The target was a C1q domain protein from Eubacteriales: MQVQLQGSSGGTVANNVNVLFDTVINSPSANITYNAGTGTFFVQQPGNYLISWWVNTDGAGAETTVNFGIRVLSGSVFPSVFASSPSPVTTLQLNGSVLLTVTGTPTTFSLFNNSGATVSYGTSDVQANLVIIGLT

The starting binder was a nanobody, numbered sequentially along its chain: QVQLVESGGGLVQAGGSLRLSCAASGITSDILEMAWYRQDPGKQRALVARITSPGDTEYDDSVKGRFTISRDNAKNTVHLQMNSLKPEDTAVYYCNAFAGGEKRNYWGQGTQVTVSS

Backbone model:
């Protein structure tokens, strides 16, 4: 599955709030579904999955290290996995990847702002992207 | 035909309690997530609380500790227990259900909650 955020040019995401991807680019598997209302992904088959994502950011508090991560909300026991800006730089493309093991179904996860502050999205046509692939 | 029917709204004094209920019918696949949204005049609907089919919950910060979302998966019913109500909780509250097979969100008609000072 691949999703993007295309409708939040110059928009924001508050601390501890999910990125709300608004565009499904491709959804070839019935085993992965996405709720755009809550920013929640549902994985309905056990296995190993690669999640790859990026977010374009353009502002936060002056002393903020931008930090986003994948959190598993239910279904599997898995630690949150984060990426951060290298310093309090708030204009960048932040990216990360997660090798997720799904043991229970549905397993739910989201990409969320963990920066401790509200983060502004970039003004580009696409503000965020996420791909999830089943490995086996 | 899919229907979401809300009940339990009304007028209550500040500090009081209400219990909203919503029953979903006509959805043939699993309902992976149910939620309550609120709408203030001139604004978009905002998430108040959500609950997944395994029972994971999330709340808007303004309602944490006062509101409790729960669901009955067998009946496709979601509830919002609203305690310690404040005048700023006054809004139209909408039930929402996300169906996994349809990959679609369904909405109720809304129920008015009014909290008097």
């Amino acid at each position: 599955m691949q999703v993007q955020l295309q409708g939040s040019s110059g928009g924001t995401v508050a601390n501890n709030v999910n990125v709300l991807f608004d565009t499904v680019i491709n959804s070839p598997s019935a085993n992965i579904t996405y709720n755009a209302g809550t920013g929640t992904f549902f994985v309905q088959q056990p296995g190993n999955y690669l999640i790859s994502w990026w977010v374009n950011t353009d502002g936060a508090g002056a002393e903020t290290t931008v930090n986003f991560g994948i959190r598993v909300l239910s279904g599997s026991v898995f630690p949150s996995v984060f990426a951060s800006s290298p310093s309090p730089v708030t204009t960048l493309q932040l990216n990360g990847s997660v090798l997720l093991t799904v043991t229970g179904t549905p397993t739910t996860f989201s990409l969320f702002n963990n920066s401790g502050a509200t983060v502004s999205y970039g003004t580009s046509d696409v503000q965020a992207n996420l791909v999830i692939i089943g490995l086996t | 035909q899919v229907q979401l029917v809300e009940s339990g709204g009304g007028l209550v004094q500040a500090g009081g309690s209400l219990r909203l209920s919503c029953a979903a019918s006509g959805i043939t696949s699993d309902i992976l997530e149910m939620a309550w949204y609120r709408q203030d005049p001139g604004k978009q609907r905002a998430l108040v609380a959500r609950i997944t089919s395994p029972g994971d919950t999330e709340y808007d910060d303004s309602v944490k500790g006062r509101f409790t979302i729960s669901r009955d998966n067998a009946k496709n019913t979601v509830h919002l227990q609203m305690n310690s109500l404040k005048p700023e909780d006054t809004a139209v509250y909408y039930c929402n259900a996300f169906a996994g097979g349809e990959k679609r969100n369904y909405w109720g008609q809304g129920t008015q909650v009014t909290v008097s000072s």

All structures and binding outcomes described here were computed rather than measured.

The first round made two edits to the binder, L32I in CDR1 and K103H in CDR3. Leu32 had rested against the target's Phe42, while Lys103 only grazed the target's Ser27, Ser29, Ile32 and Thr33. With both in place, the target was predicted to be engaged far worse than by the starting design, which was kept. The variant could not be placed reliably on the target, so there were no contacts to show which edit mattered.

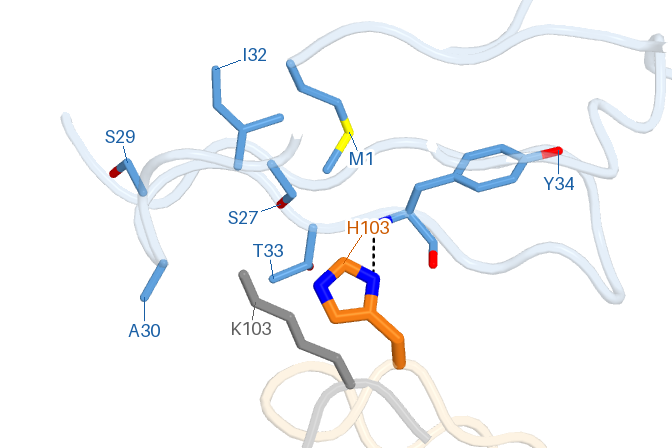
K103H near target Ser27, Ser29, Ile32 and Thr33, with the old side chain gray, the new one orange and target residues blue. Dashes in these pictures mark polar contacts in a single prediction; some don't hold up in repeat predictions, and the text doesn't count them.

Round two combined T52I in CDR2 with F98G and N105G in CDR3. Thr52 had touched target Phe42, Phe98 had lain against target Tyr34, Asn35 and Phe42, and Asn105 had hydrogen-bonded to that same Asn35. With these edits, the binder was expected to bind far less avidly. No dependable binding arrangement emerged. Removing an aromatic ring could have left a hollow in the interface, although the three edits were not separated.

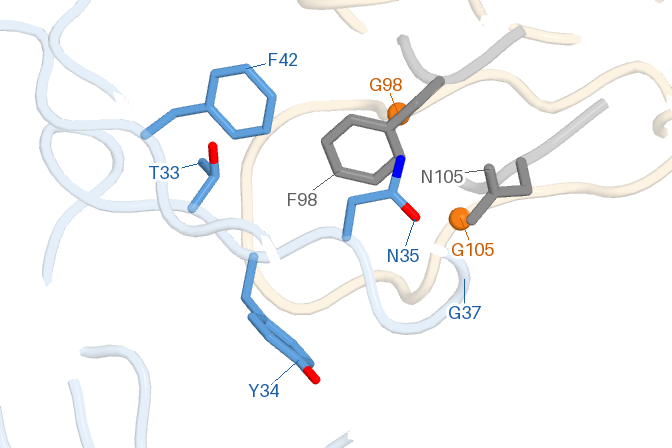
F98G and N105G beside target Tyr34, Asn35 and Phe42.

Round three tried R50E and D56E in CDR2 with G100A in CDR3. On the target, Arg50 had contacted Thr38, Asp56 had met Leu73 and Ser74, and Gly100 had brushed Thr33. What followed for predicted binding was severe impairment. The modelled complex was too uncertain to interpret, so the charge reversal at position 50 was only one suspect.

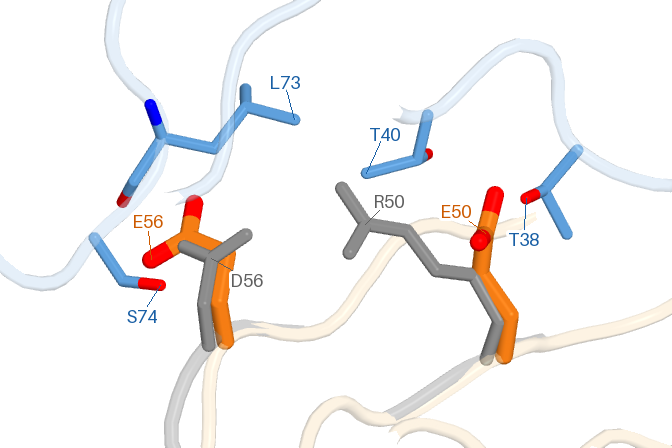
R50E and D56E with target Thr38, Thr40, Leu73 and Ser74.

Round four paired P54L in CDR2 with N105D. Pro54 had sat against target Ser74 and Pro106, and Asn105 had its hydrogen bond to target Asn35. With this pair in place, modelled engagement was far worse, and the starting sequence remained the best design so far. Without a trustworthy structure, the effect of replacing a rigid proline could not be told from that of adding a negative charge.

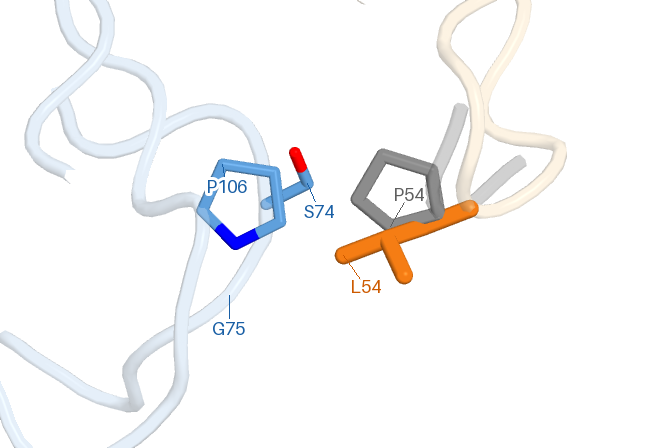
P54L near target Ser74, Gly75 and Pro106.

Round five introduced R50Y, D56W and G100N. The old residues had touched target Thr38, the Leu73 and Ser74 pair, and, faintly, Thr33, respectively. With these edits, the binder was predicted to bind more avidly, and all three were carried forward.

Tyr50 hydrogen-bonded to target Asn18 and lay across Thr38 and Thr40, Trp56 leaned on target Leu73, and Asn100 just reached target Gln44. Elsewhere, binder Leu32 gained contact with target Pro106 as Pro54 lost it, binder Arg104 met target Thr33, and Asn105 lost its hydrogen bond. Tyrosine offers a flat ring with a polar tip, a plausible match for two threonines beside an asparagine, but this round alone could not assign credit.

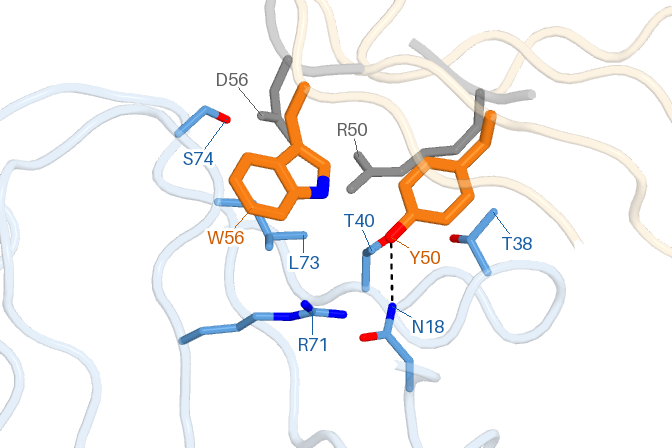
R50Y and D56W among target Asn18, Thr38, Thr40, Leu73 and Ser74.

Round six changed the binder by Y50R alone, replacing the tyrosine that spanned target Asn18, Thr38 and Thr40. The computed result was a large loss of binding relative to the best design so far, so Tyr50 stayed. Arginine hydrogen-bonded to both threonines and still leaned on Thr38, but the link to Asn18 disappeared, as did a hydrogen bond from binder Glu33 to target Thr40. This reversion isolated the value of Tyr50, and suggested that its particular fit mattered more than simply having hydrogen bonds here.

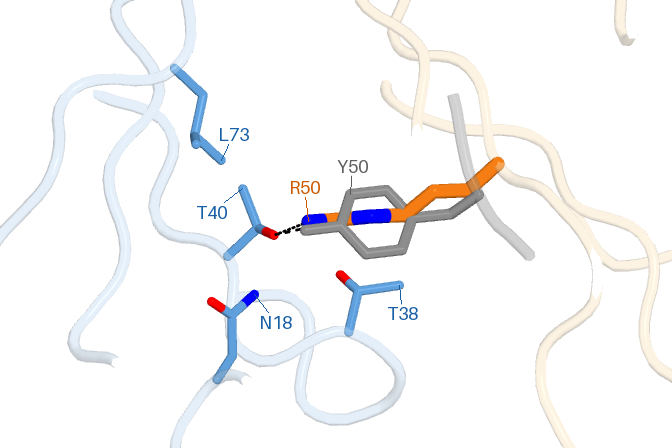
Y50R with target Asn18, Thr38, Thr40 and Leu73.

Round seven made the single edit P54L, at a proline that by then rested only on target Ser74. With it in place, the target was predicted to be engaged better than by the best design so far, and the edit was kept. Leu54 also lay against Ser74, while binder Asn105 regained its bond to target Asn35 and Arg104 left target Thr33. The local contacts did not explain the gain; perhaps removing proline let the loop settle differently. The result also cast suspicion on N105D in round four, though the surrounding sequence had differed.

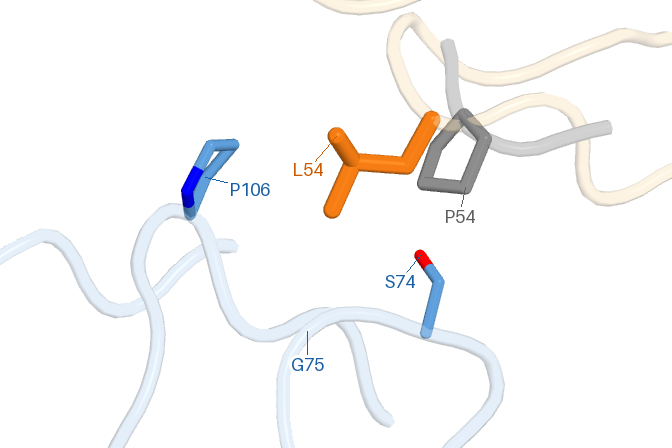
P54L beside target Ser74, Gly75 and Pro106.

Round eight joined W56D to N105S. Trp56 had been in contact with target Leu73, and Asn105 had been bonded to target Asn35. With both edits, the binder was expected to hold the target more avidly, and it became the best design so far.

The restored Asp56 touched target Leu73 and Ser74 and hydrogen-bonded to the latter, whereas Ser105 made no lasting contact. Binder Tyr50 reached target Leu73, and binder Thr52 settled against target Ser74 and Thr108. Leu54 eased away from Ser74, and the salt bridge between binder Glu58 and target Arg71 was lost. A small hydrogen-bond acceptor may have let CDR2 fit more closely around the serine, but neither edit was tested alone.

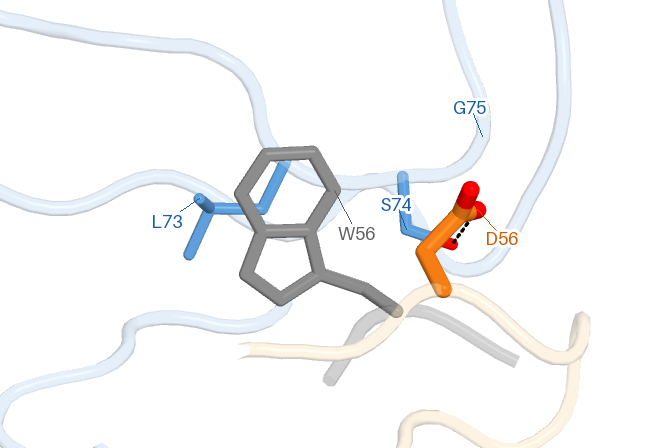
W56D next to target Leu73, Ser74 and Gly75.

Round nine brought Y50F, S53A and R104F. Tyr50 had bonded to target Asn18 while covering Thr38, Thr40 and Leu73, Ser53 had skimmed target Pro106, and Arg104 was back against target Thr33. What followed was a steep fall in predicted binding, and the edits were dropped.

Phe50 preserved the ring contacts but, lacking a hydroxyl, lost the bond to Asn18. Neither Ala53 nor Phe104 held a steady contact. Target Ser74 lost its packing with Thr52 and its bond to Asp56, although the Leu54 contact and Glu58 salt bridge returned. Either the missing hydroxyl or a disturbed CDR2 loop could have been responsible.

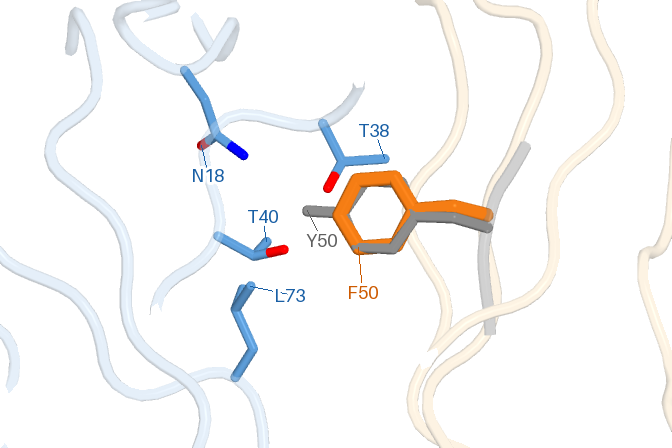
Y50F with target Asn18, Thr38, Thr40 and Leu73.

Round ten tested E33W, L54Q and F98W. Glu33, in CDR1, had hydrogen-bonded to target Asn35, Thr38 and Thr40 and touched Phe42. Leu54 had lightly met target Ser74, Gly75 and Pro106, and Phe98 had covered target Tyr34, Asn35 and Phe42. With these in place, computed engagement was far poorer than for the best design so far. No credible complex was obtained. Two bulky tryptophans may have crowded the same patch while removing its polar partner.

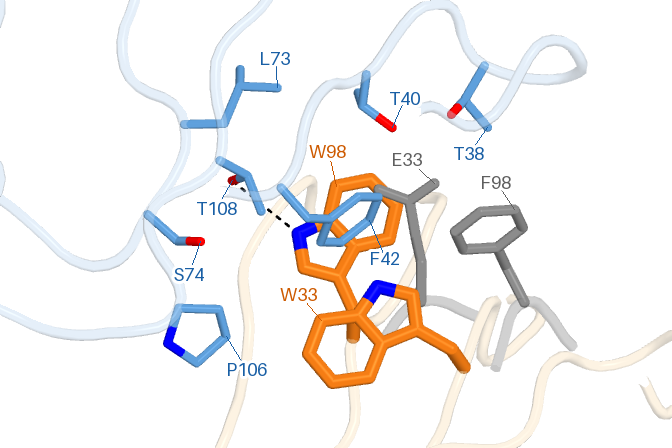
E33W and F98W with target residues including Thr38, Thr40 and Phe42.

Round eleven combined L32F and N100S. Leu32 had nestled against target Phe42 and Pro106, and Asn100 had by then formed a hydrogen bond to target Gln44. With this pair, the binder was predicted to bind much less avidly. Its position on the target was unresolved, so an oversized ring at 32 and a shortened reach at 100 both remained conjectures.

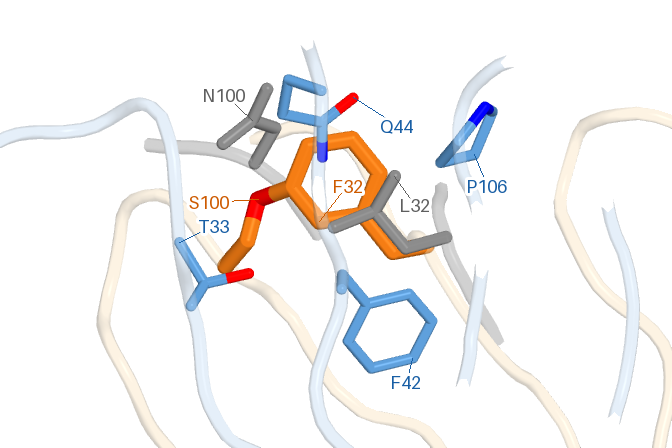
L32F and N100S near target Phe42, Gln44 and Pro106.

Round twelve changed the binder by R104G, removing a CDR3 side chain that had lain against target Thr33. There was essentially no net effect on predicted binding, and the best design so far kept its arginine. Glycine made no steady contact, which implied that the contact with Thr33 contributed little.

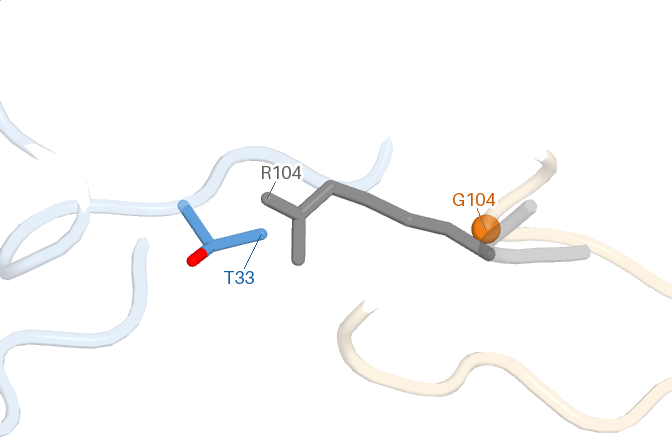
R104G beside target Thr33.

Round thirteen made only E33T, at the glutamate that bonded to target Asn35, Thr38 and Thr40 and leaned on Phe42. With threonine in place, the target was expected to be engaged far worse. The variant had no reliable bound structure. Threonine is short and neutral, and probably could not replace a carboxylate that reached out to accept hydrogen bonds from several neighbours at once.

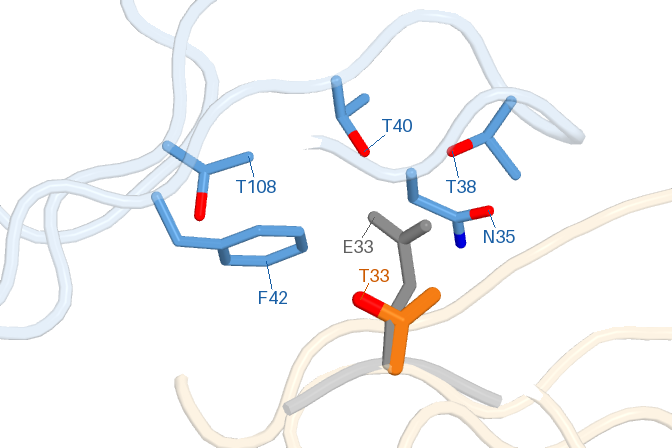
E33T, laid onto the earlier design's pose, with target Asn35, Thr38, Thr40 and Phe42.

Round fourteen paired L32V with R104T. Leu32 had spanned target Phe42 and Pro106, and Arg104 had touched target Thr33. With these edits, the modelled binder bound far less avidly. Val32 kept Phe42 but no longer reached Pro106, and Thr104 had no stable partner. Because losing the side chain at 104 had been tolerated, the shorter valine was the likelier cause.

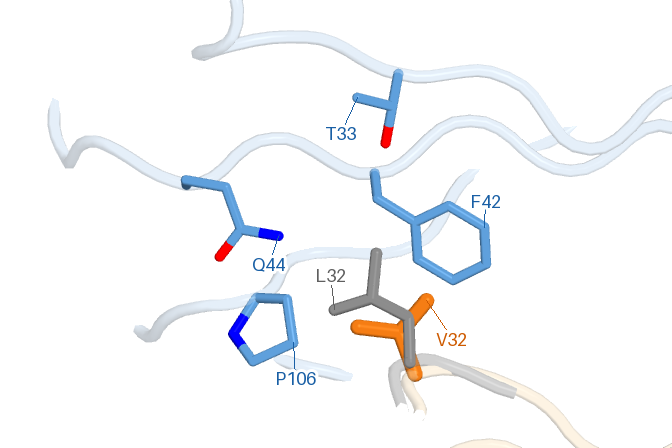
L32V near target Phe42, Gln44 and Pro106.

Round fifteen applied S53A and F98Y. Ser53 had only grazed target Pro106, while Phe98 had rested on target Tyr34, Asn35 and Phe42. The predicted consequence for binding was a large impairment.

Tyr98 kept those contacts and added a hydrogen bond to the backbone of Tyr34. Binder Leu54, Glu58 and Lys103 also gained contacts, but Thr52 lost its packing against target Ser74 and Thr108, and Asp56 lost its bond to Ser74. A similar shift had accompanied S53A in round nine, hinting that Ser53 supported the shape of CDR2, though a cost from Tyr98 could not be excluded.

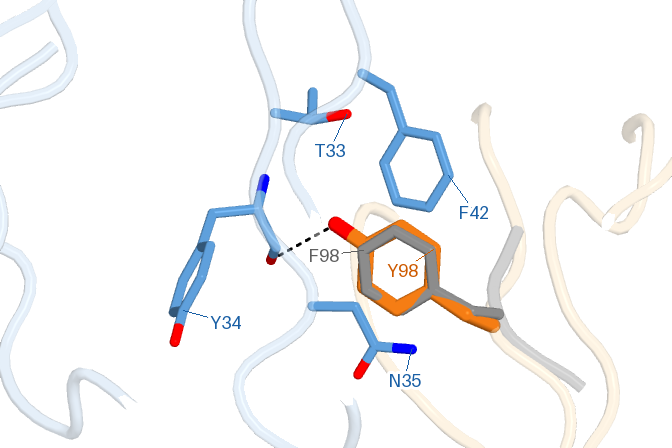
F98Y with target Thr33, Tyr34, Asn35 and Phe42.

Round sixteen made Y50R, D56L and R104H. On the target, Tyr50 had engaged Asn18, Thr38, Thr40 and Leu73, Asp56 had held Leu73 and Ser74, and Arg104 had met Thr33. With all three in place, predicted engagement was far worse than for the best design so far.

Arg50 touched Thr38 and bonded to Thr40 but missed Asn18, Leu56 kept only Leu73, and His104 found no steady partner. Binder Glu33 lost its bond to Thr40, and Thr52 lost its hold on Ser74. The resemblance to round six pointed to arginine as at least part of the cause.

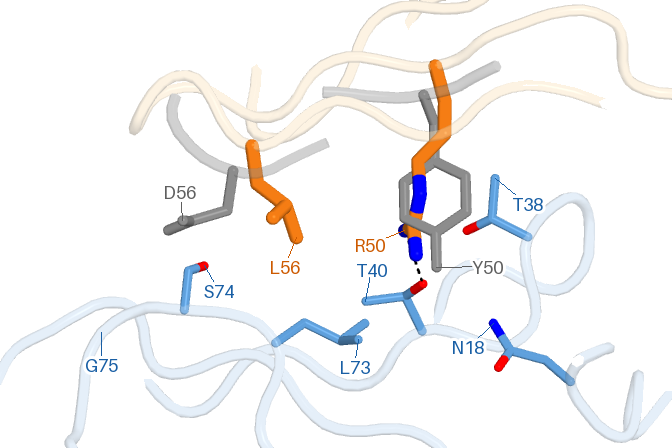
Y50R and D56L among target Asn18, Thr38, Thr40, Leu73 and Ser74.

The best design overall came from round eight, carried R50Y, P54L, G100N and N105S, and was predicted to bind far better than the start: QVQLVESGGGLVQAGGSLRLSCAASGITSDILEMAWYRQDPGKQRALVAYITSLGDTEYDDSVKGRFTISRDNAKNTVHLQMNSLKPEDTAVYYCNAFANGEKRSYWGQGTQVTVSS

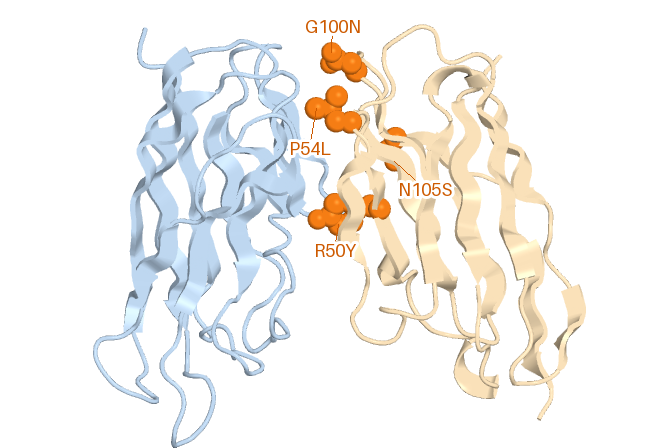
The final complex, with the target pale blue, the binder pale orange and side chains that differ from the start as orange spheres.

Against this target, the predictions favored glutamate at binder position 33, bonding to target Asn35, Thr38 and Thr40, and tyrosine at 50, covering those threonines and reaching target Asn18. Single edits supported both, as well as leucine over proline at 54. Less directly, the predictions favored leucine at 32 and phenylalanine at 98 as nonpolar partners for target Phe42, and small polar residues at 52, 53 and 56 in the loop facing target Ser74. Binder Asn100 supplied a hydrogen bond to target Gln44, and framework Tyr37 one to the backbone of target Gly37, though neither was tested alone.

Contacts from binder positions 104 and 105, and the Glu58 salt bridge, appeared dispensable. The predictions disfavored threonine at 33, arginine at 50, and combinations that resized 32 or 98 or loosened CDR2 from target Ser74, even when new contacts formed elsewhere.